Engineer: The target is an SCP-2 sterol transfer family protein from a Gammaproteobacteria bacterium: MLNLFGNDWMSKYKDEWNKDPYLAKKLNEIKFTSTIGYGFPDEPRPRACIVIKNGYVVEAGNYTGQPLNWDLRAKQTHWEEWINREVSSTGLGLAWSTGKLKFIKGDYKEMIKSPAMSSPFIKSFSAMSRIS

The starting design is a 67-residue minibinder: PSEAELEAMLERAIENIRRFKRSGSRDKDVFEELVLEFFRIYLDYREVVKDEEKLRRALREFARVAS

Where do they meet?

Analyst: On a mostly helical target surface. Binder helix 2 lays F39 against target G93 and L94, Y42, L43 and R46 against W96, and L36 and R40 against I112. Binder helix 3 meets target T90, L94 and S97. All structures and binding changes here are computed, not measured.

Engineer: How do F to Q at position 39, R to H at 46 and A to S at 66 affect the bound state?

Analyst: It is predicted to be greatly destabilised, with no reliable pose. Glutamine replaces the binder's ring against target G93 and L94 with a polar amide, and histidine may be too short for R46's hydrogen bond to the target's S97 backbone. Either could matter.

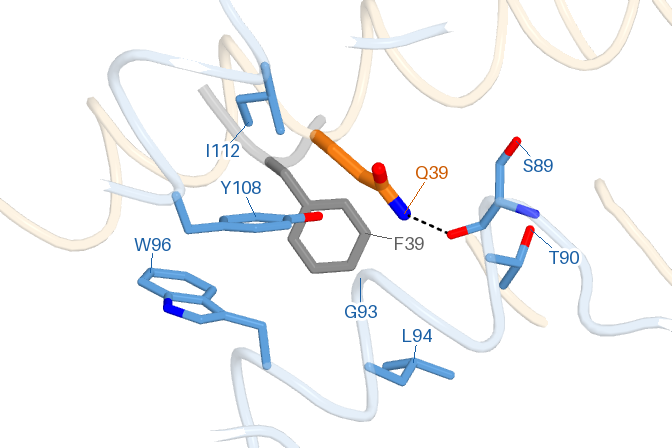
F to Q at binder position 39 near target G93 and L94, with the old side chain gray, the new one orange and target residues blue. Only one of the repeated predictions is pictured each time, with dashes for its possible hydrogen bonds; a bond that most other predictions lack is treated as absent in the text.

Engineer: What is the net effect of F to Y at position 31, F to W at 39 and R to M at 46?

Analyst: A predicted loss, and the pose is again uncertain. Binder F31 only grazes target T90. Tryptophan may be too bulky against G93, and methionine's side chain cannot donate arginine's hydrogen bond.

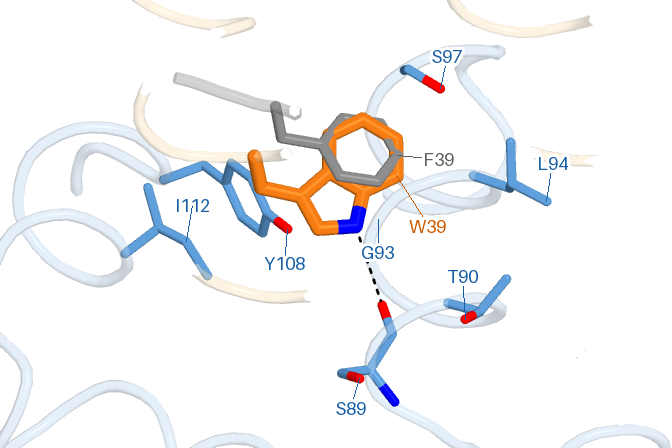
F to W at position 39, near target G93 and L94.

Engineer: With E to T at position 32, L to F at 36 and F to T at 62, is the binder less sticky?

Analyst: No, about equally sticky in the prediction. Binder T32 contacts target S89 instead of I122, and F36 extends beyond I112 to S89, S118 and I122. T62 gives up the packing against T90 and L94, so gains and losses may cancel. The starting design remains the current lead.

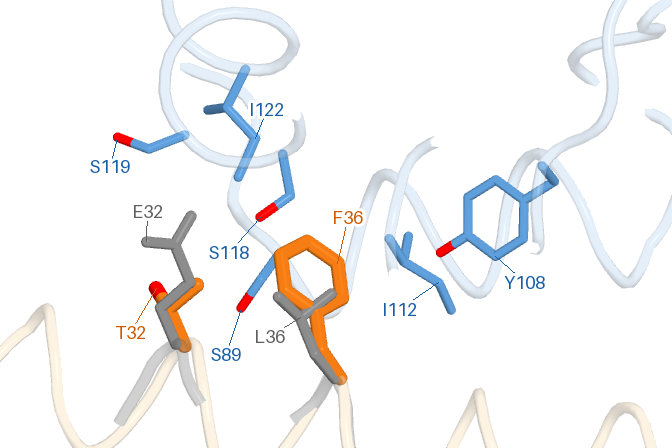
L to F at position 36 and E to T at 32, near target S89, I112 and I122.

Engineer: Do Y to L at position 42 and A to G at 66 weaken binding?

Analyst: Yes, the prediction is weaker, without a dependable pose. Leucine removes the aromatic ring lying against target W96, while glycine may loosen the end of binder helix 3.

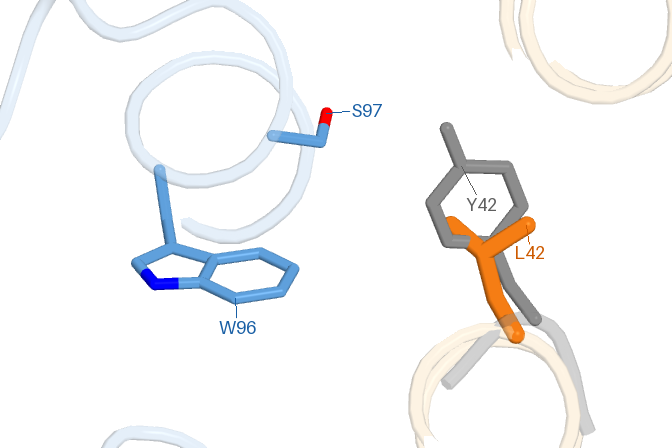
Y to L at position 42, near target W96 and S97.

Engineer: Weaker or stronger: E to Q at position 32, R to E at 40 and Y to L at 42?

Analyst: Much weaker, as modelled, with no settled placement. Besides removing the ring at 42, this variant reverses the charge at 40. Glutamate cannot donate the hydrogen bond that binder R40 makes to the target's I112 backbone.

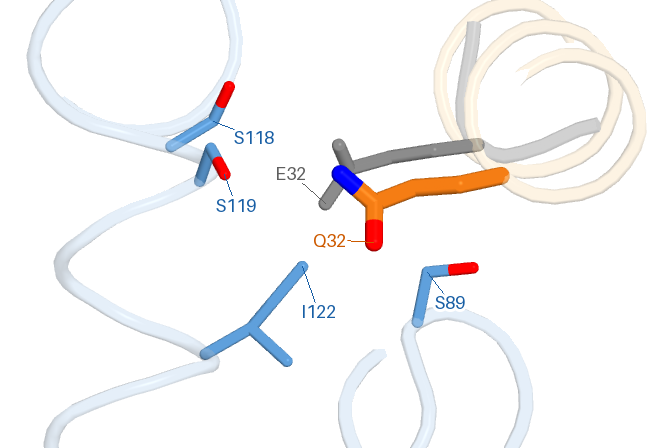
E to Q at position 32, near target S89 and I122.

Engineer: What happens to the bound state with L to M at position 43, V to A at 49 and L to R at 55?

Analyst: It is predicted to be stabilised, and this becomes the current lead. Binder M43 keeps leucine's contacts with target W96 and K109 and adds Y108, perhaps because an unbranched chain fits more easily. Positions 49 and 55 make no lasting target contact, though they could contribute indirectly.

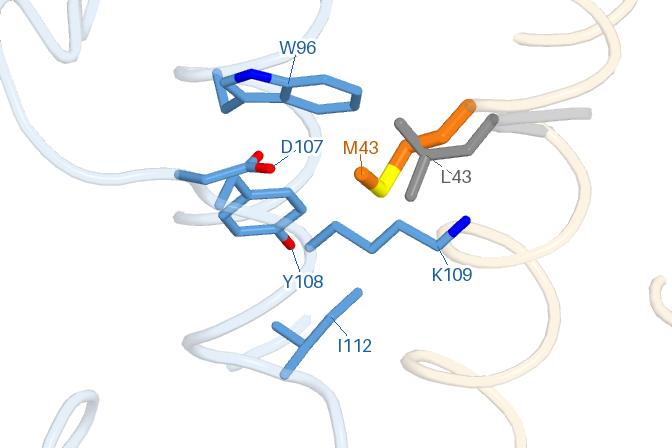
L to M at position 43, near target W96, Y108 and K109.

Engineer: What is the net effect of E to D at position 32, L to Q at 36 and A to L at 66?

Analyst: A large predicted loss, leaving the pose uncertain. Glutamine puts a polar group where binder L36 covers the target's hydrophobic I112. That is a plausible cause, but the other swaps may share it.

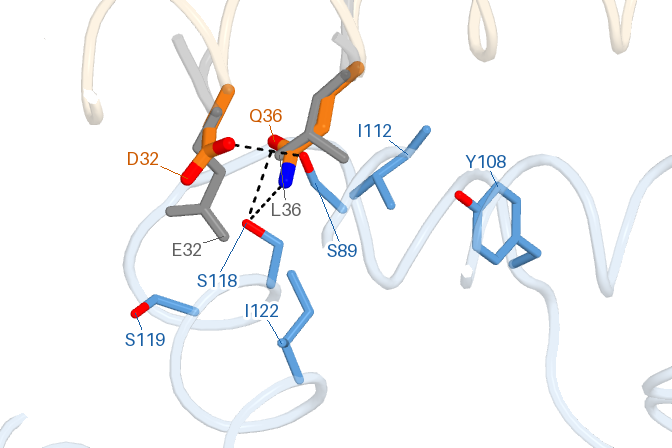
L to Q at position 36 and E to D at 32, near target S89, I112 and I122.

Engineer: Do F to V at position 39 and A to I at 63 make it less sticky?

Analyst: Yes, far less by prediction, and no clear pose emerges. In the current lead, F39 reaches target G93, L94, W96 and Y108, which valine is probably too short to span. Isoleucine also adds bulk where A63 just brushes L94.

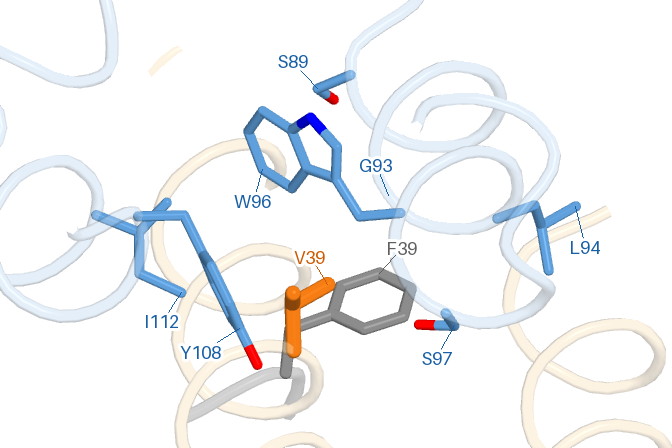
F to V at position 39, near target G93, L94, W96 and Y108.

Engineer: Do F to Y at position 39 and R to Y at 46 weaken binding?

Analyst: Yes, severely in the prediction, with no trustworthy pose. Position 39 gains a hydroxyl in largely nonpolar surroundings, and 46 loses the flexible chain that lies along target W96 and reaches S97.

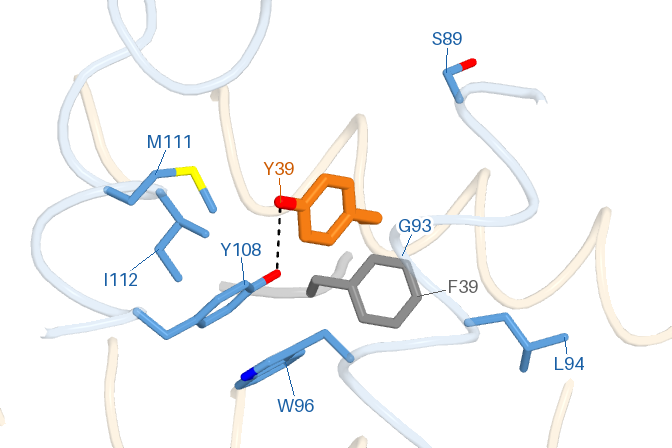
F to Y at position 39, near target G93, L94, W96 and Y108.

Engineer: Weaker or stronger: A to E at position 4 with M to A at 43?

Analyst: Much stronger, as predicted, making this the current lead. Binder A43 still touches target W96 and K109 but not Y108, and binder E32 loses its packing against I122. E4 has no persistent target contact. The contacts don't explain the gain; a small residue at 43 might let the helix settle better.

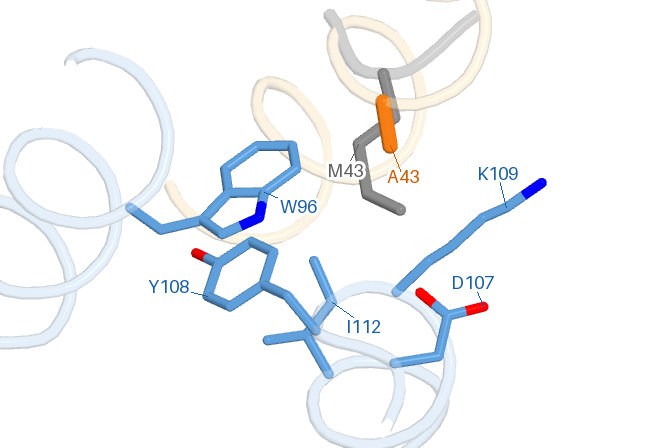
M to A at position 43, near target W96, Y108 and K109.

Engineer: How does the bound state respond to Y to T at position 42 and F to Y at 62?

Analyst: It is strongly destabilised in the prediction. Binder Y42 rests on target W96 and S97, whereas threonine hardly reaches W96. F39 also loses W96, and R46 its bond to S97. New hydrogen bonds, from binder Y62 to target T90 and E32 to S89, apparently cannot compensate.

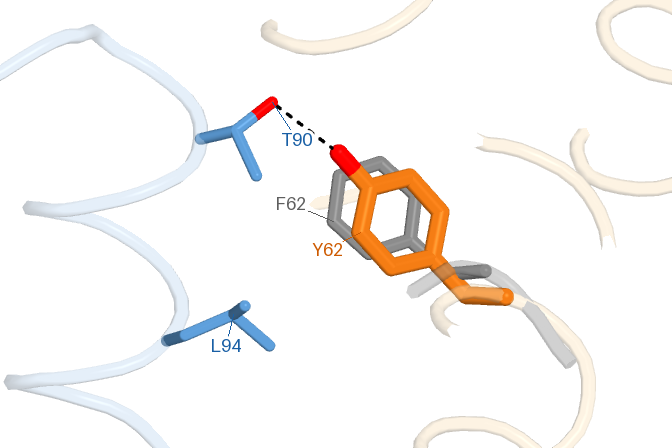
F to Y at position 62, near target T90 and L94.

Engineer: What is the net effect of R to Y at position 46 and F to I at 62?

Analyst: A predicted loss. Binder Y46 holds neither target W96 nor S97, and I62 only skims T90 and L94. Binder F39 and A43 lose W96 too, which seems to outweigh a new salt bridge from binder E47 to target K109.

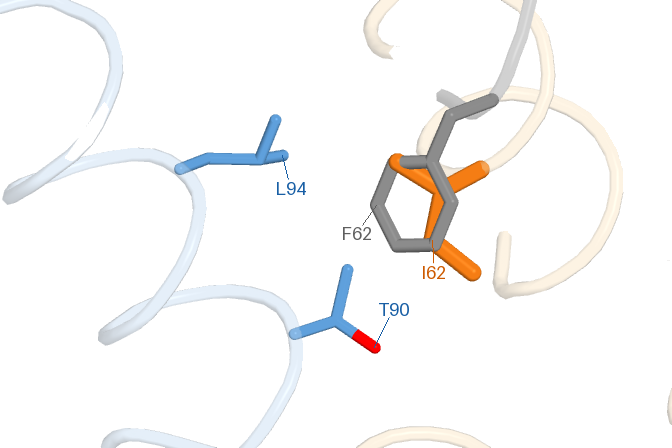
F to I at position 62, near target T90 and L94.

Engineer: Is it less sticky with V to L at position 35 and R to V at 40?

Analyst: Yes, much less, by prediction. Binder L35, though larger, makes poorer contact with target S89 and T90. V40 touches I112 and K113 but loses the backbone hydrogen bond. Salt bridges form to target K109 and K113, yet F39 leaves W96 and Y108 and R46 loses its S97 bond, suggesting a shifted helix.

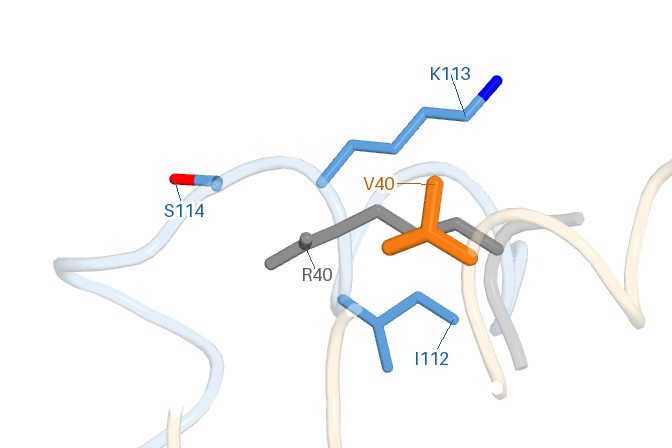
R to V at position 40, near target I112 and K113.

Engineer: Do A to S at position 43 and A to N at 49 weaken binding?

Analyst: No, predicted binding looks about the same, and the current lead stays. Serine touches target W96 and K109 as alanine does, suggesting room for a small polar group. Binder loop position 49 still makes no regular contact.

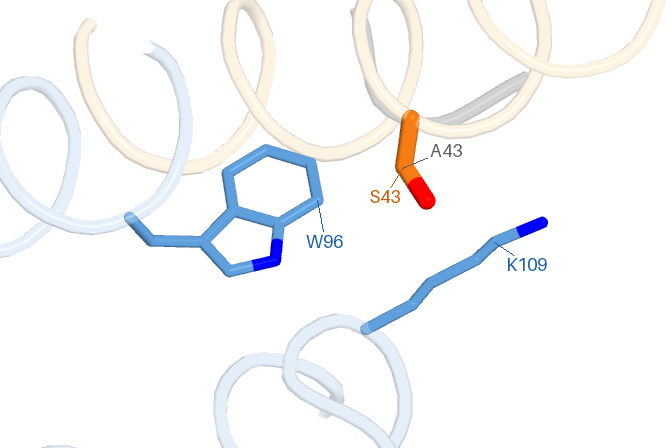
A to S at position 43, near target W96 and K109.

Engineer: Weaker or stronger: E to A at position 32, F to L at 39 and A to L at 66?

Analyst: Predicted to be much weaker, with the placement unresolved. Binder E32 and A66 are only marginal contacts, so suspicion falls on 39, where leucine is hydrophobic but lacks the flat ring. Crowding by L66 is also possible.

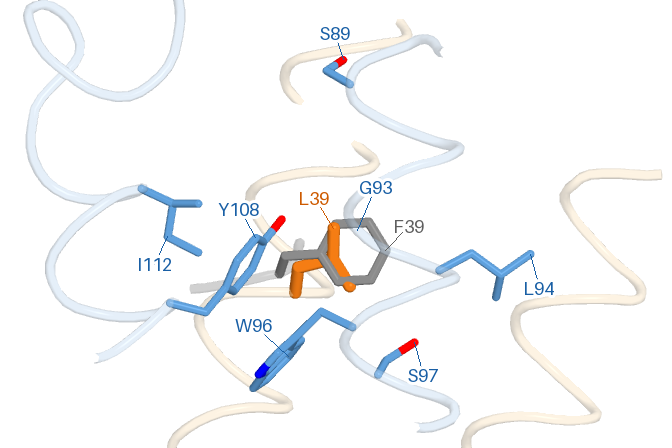
F to L at position 39, near target G93, L94, W96 and Y108.

Engineer: What do F to Y at position 39 and L to F at 59 do to the bound state?

Analyst: They are predicted to destabilise it greatly, and no reliable pose results. The hydroxyl at 39 may again be unwelcome, and phenylalanine could be too large where binder L59 meets target S97.

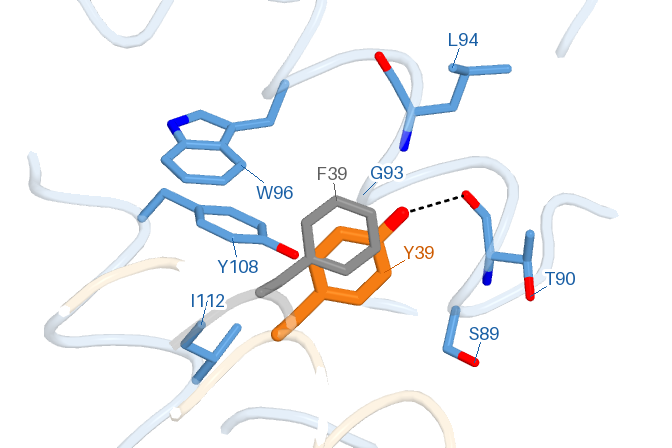
F to Y at position 39, near target G93, L94 and W96.

Engineer: What is the net effect of R to Y at position 40 and A to H at 66?

Analyst: A loss in predicted binding. Binder Y40 lies against target K109, I112 and K113, and H66 hydrogen bonds to T90. However, the bonds to the I112 and S97 backbones both disappear, and those may be worth more than the added packing.

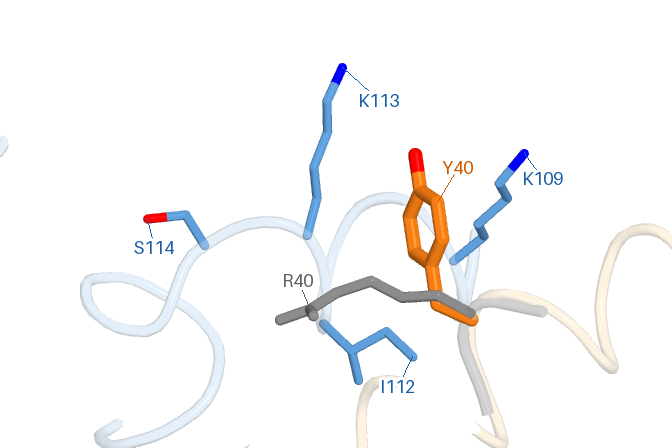
R to Y at position 40, near target K109, I112 and K113.

Engineer: Do E to D at position 32 and F to Y at 39 make it less sticky?

Analyst: Yes, far less in the prediction. Binder D32 hydrogen bonds to target S89, and Y39 to the L94 backbone. But Y39 loses the packing against L94 and Y108, while binder Y42 leaves S97 and F62 leaves L94. Satisfying the hydroxyl may pull the interface out of place.

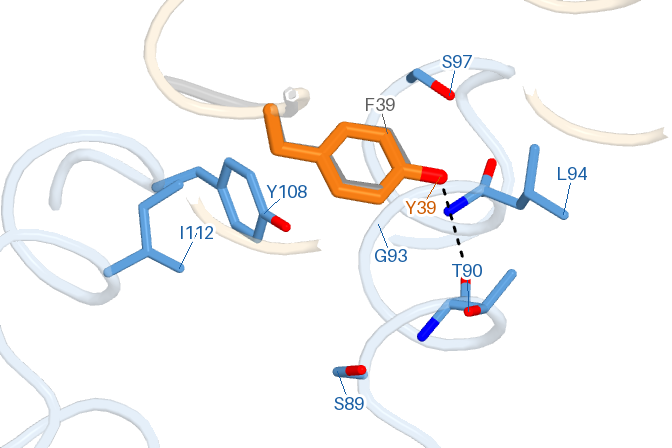
F to Y at position 39, near target G93, L94 and Y108.

Engineer: Which design is best overall?

Analyst: The current lead: PSEEELEAMLERAIENIRRFKRSGSRDKDVFEELVLEFFRIYADYREVAKDEEKRRRALREFARVAS

It carries A to E at position 4, L to A at 43, V to A at 49 and L to R at 55. It is predicted to bind far better than the start, with a confidently modelled interface that includes a salt bridge from binder D44 to target K109.

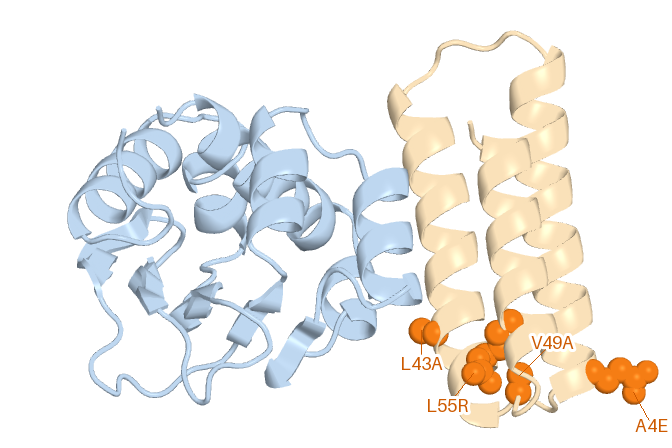
The final complex, with the target pale blue, the binder pale orange and side chains that differ from the start as orange spheres.

Engineer: So what does this target want from a binder?

Analyst: The predictions favor phenylalanine at binder position 39, against target G93, L94, W96 and Y108, and tyrosine at 42, against W96 and S97. They favor arginines at 40 and 46, bonded to the I112 and S97 backbones, and small alanine or serine at 43. Hydrophobic V35, L36, L59 and F62 complete the interface, although a variant with F36, T32 and T62 holds about level.

They disfavor changing the size or polarity of the ring at 39, shrinking 42, and trading the backbone hydrogen bonds for peripheral packing or salt bridges. Since every variant combines swaps, these preferences are inferences from recurring patterns.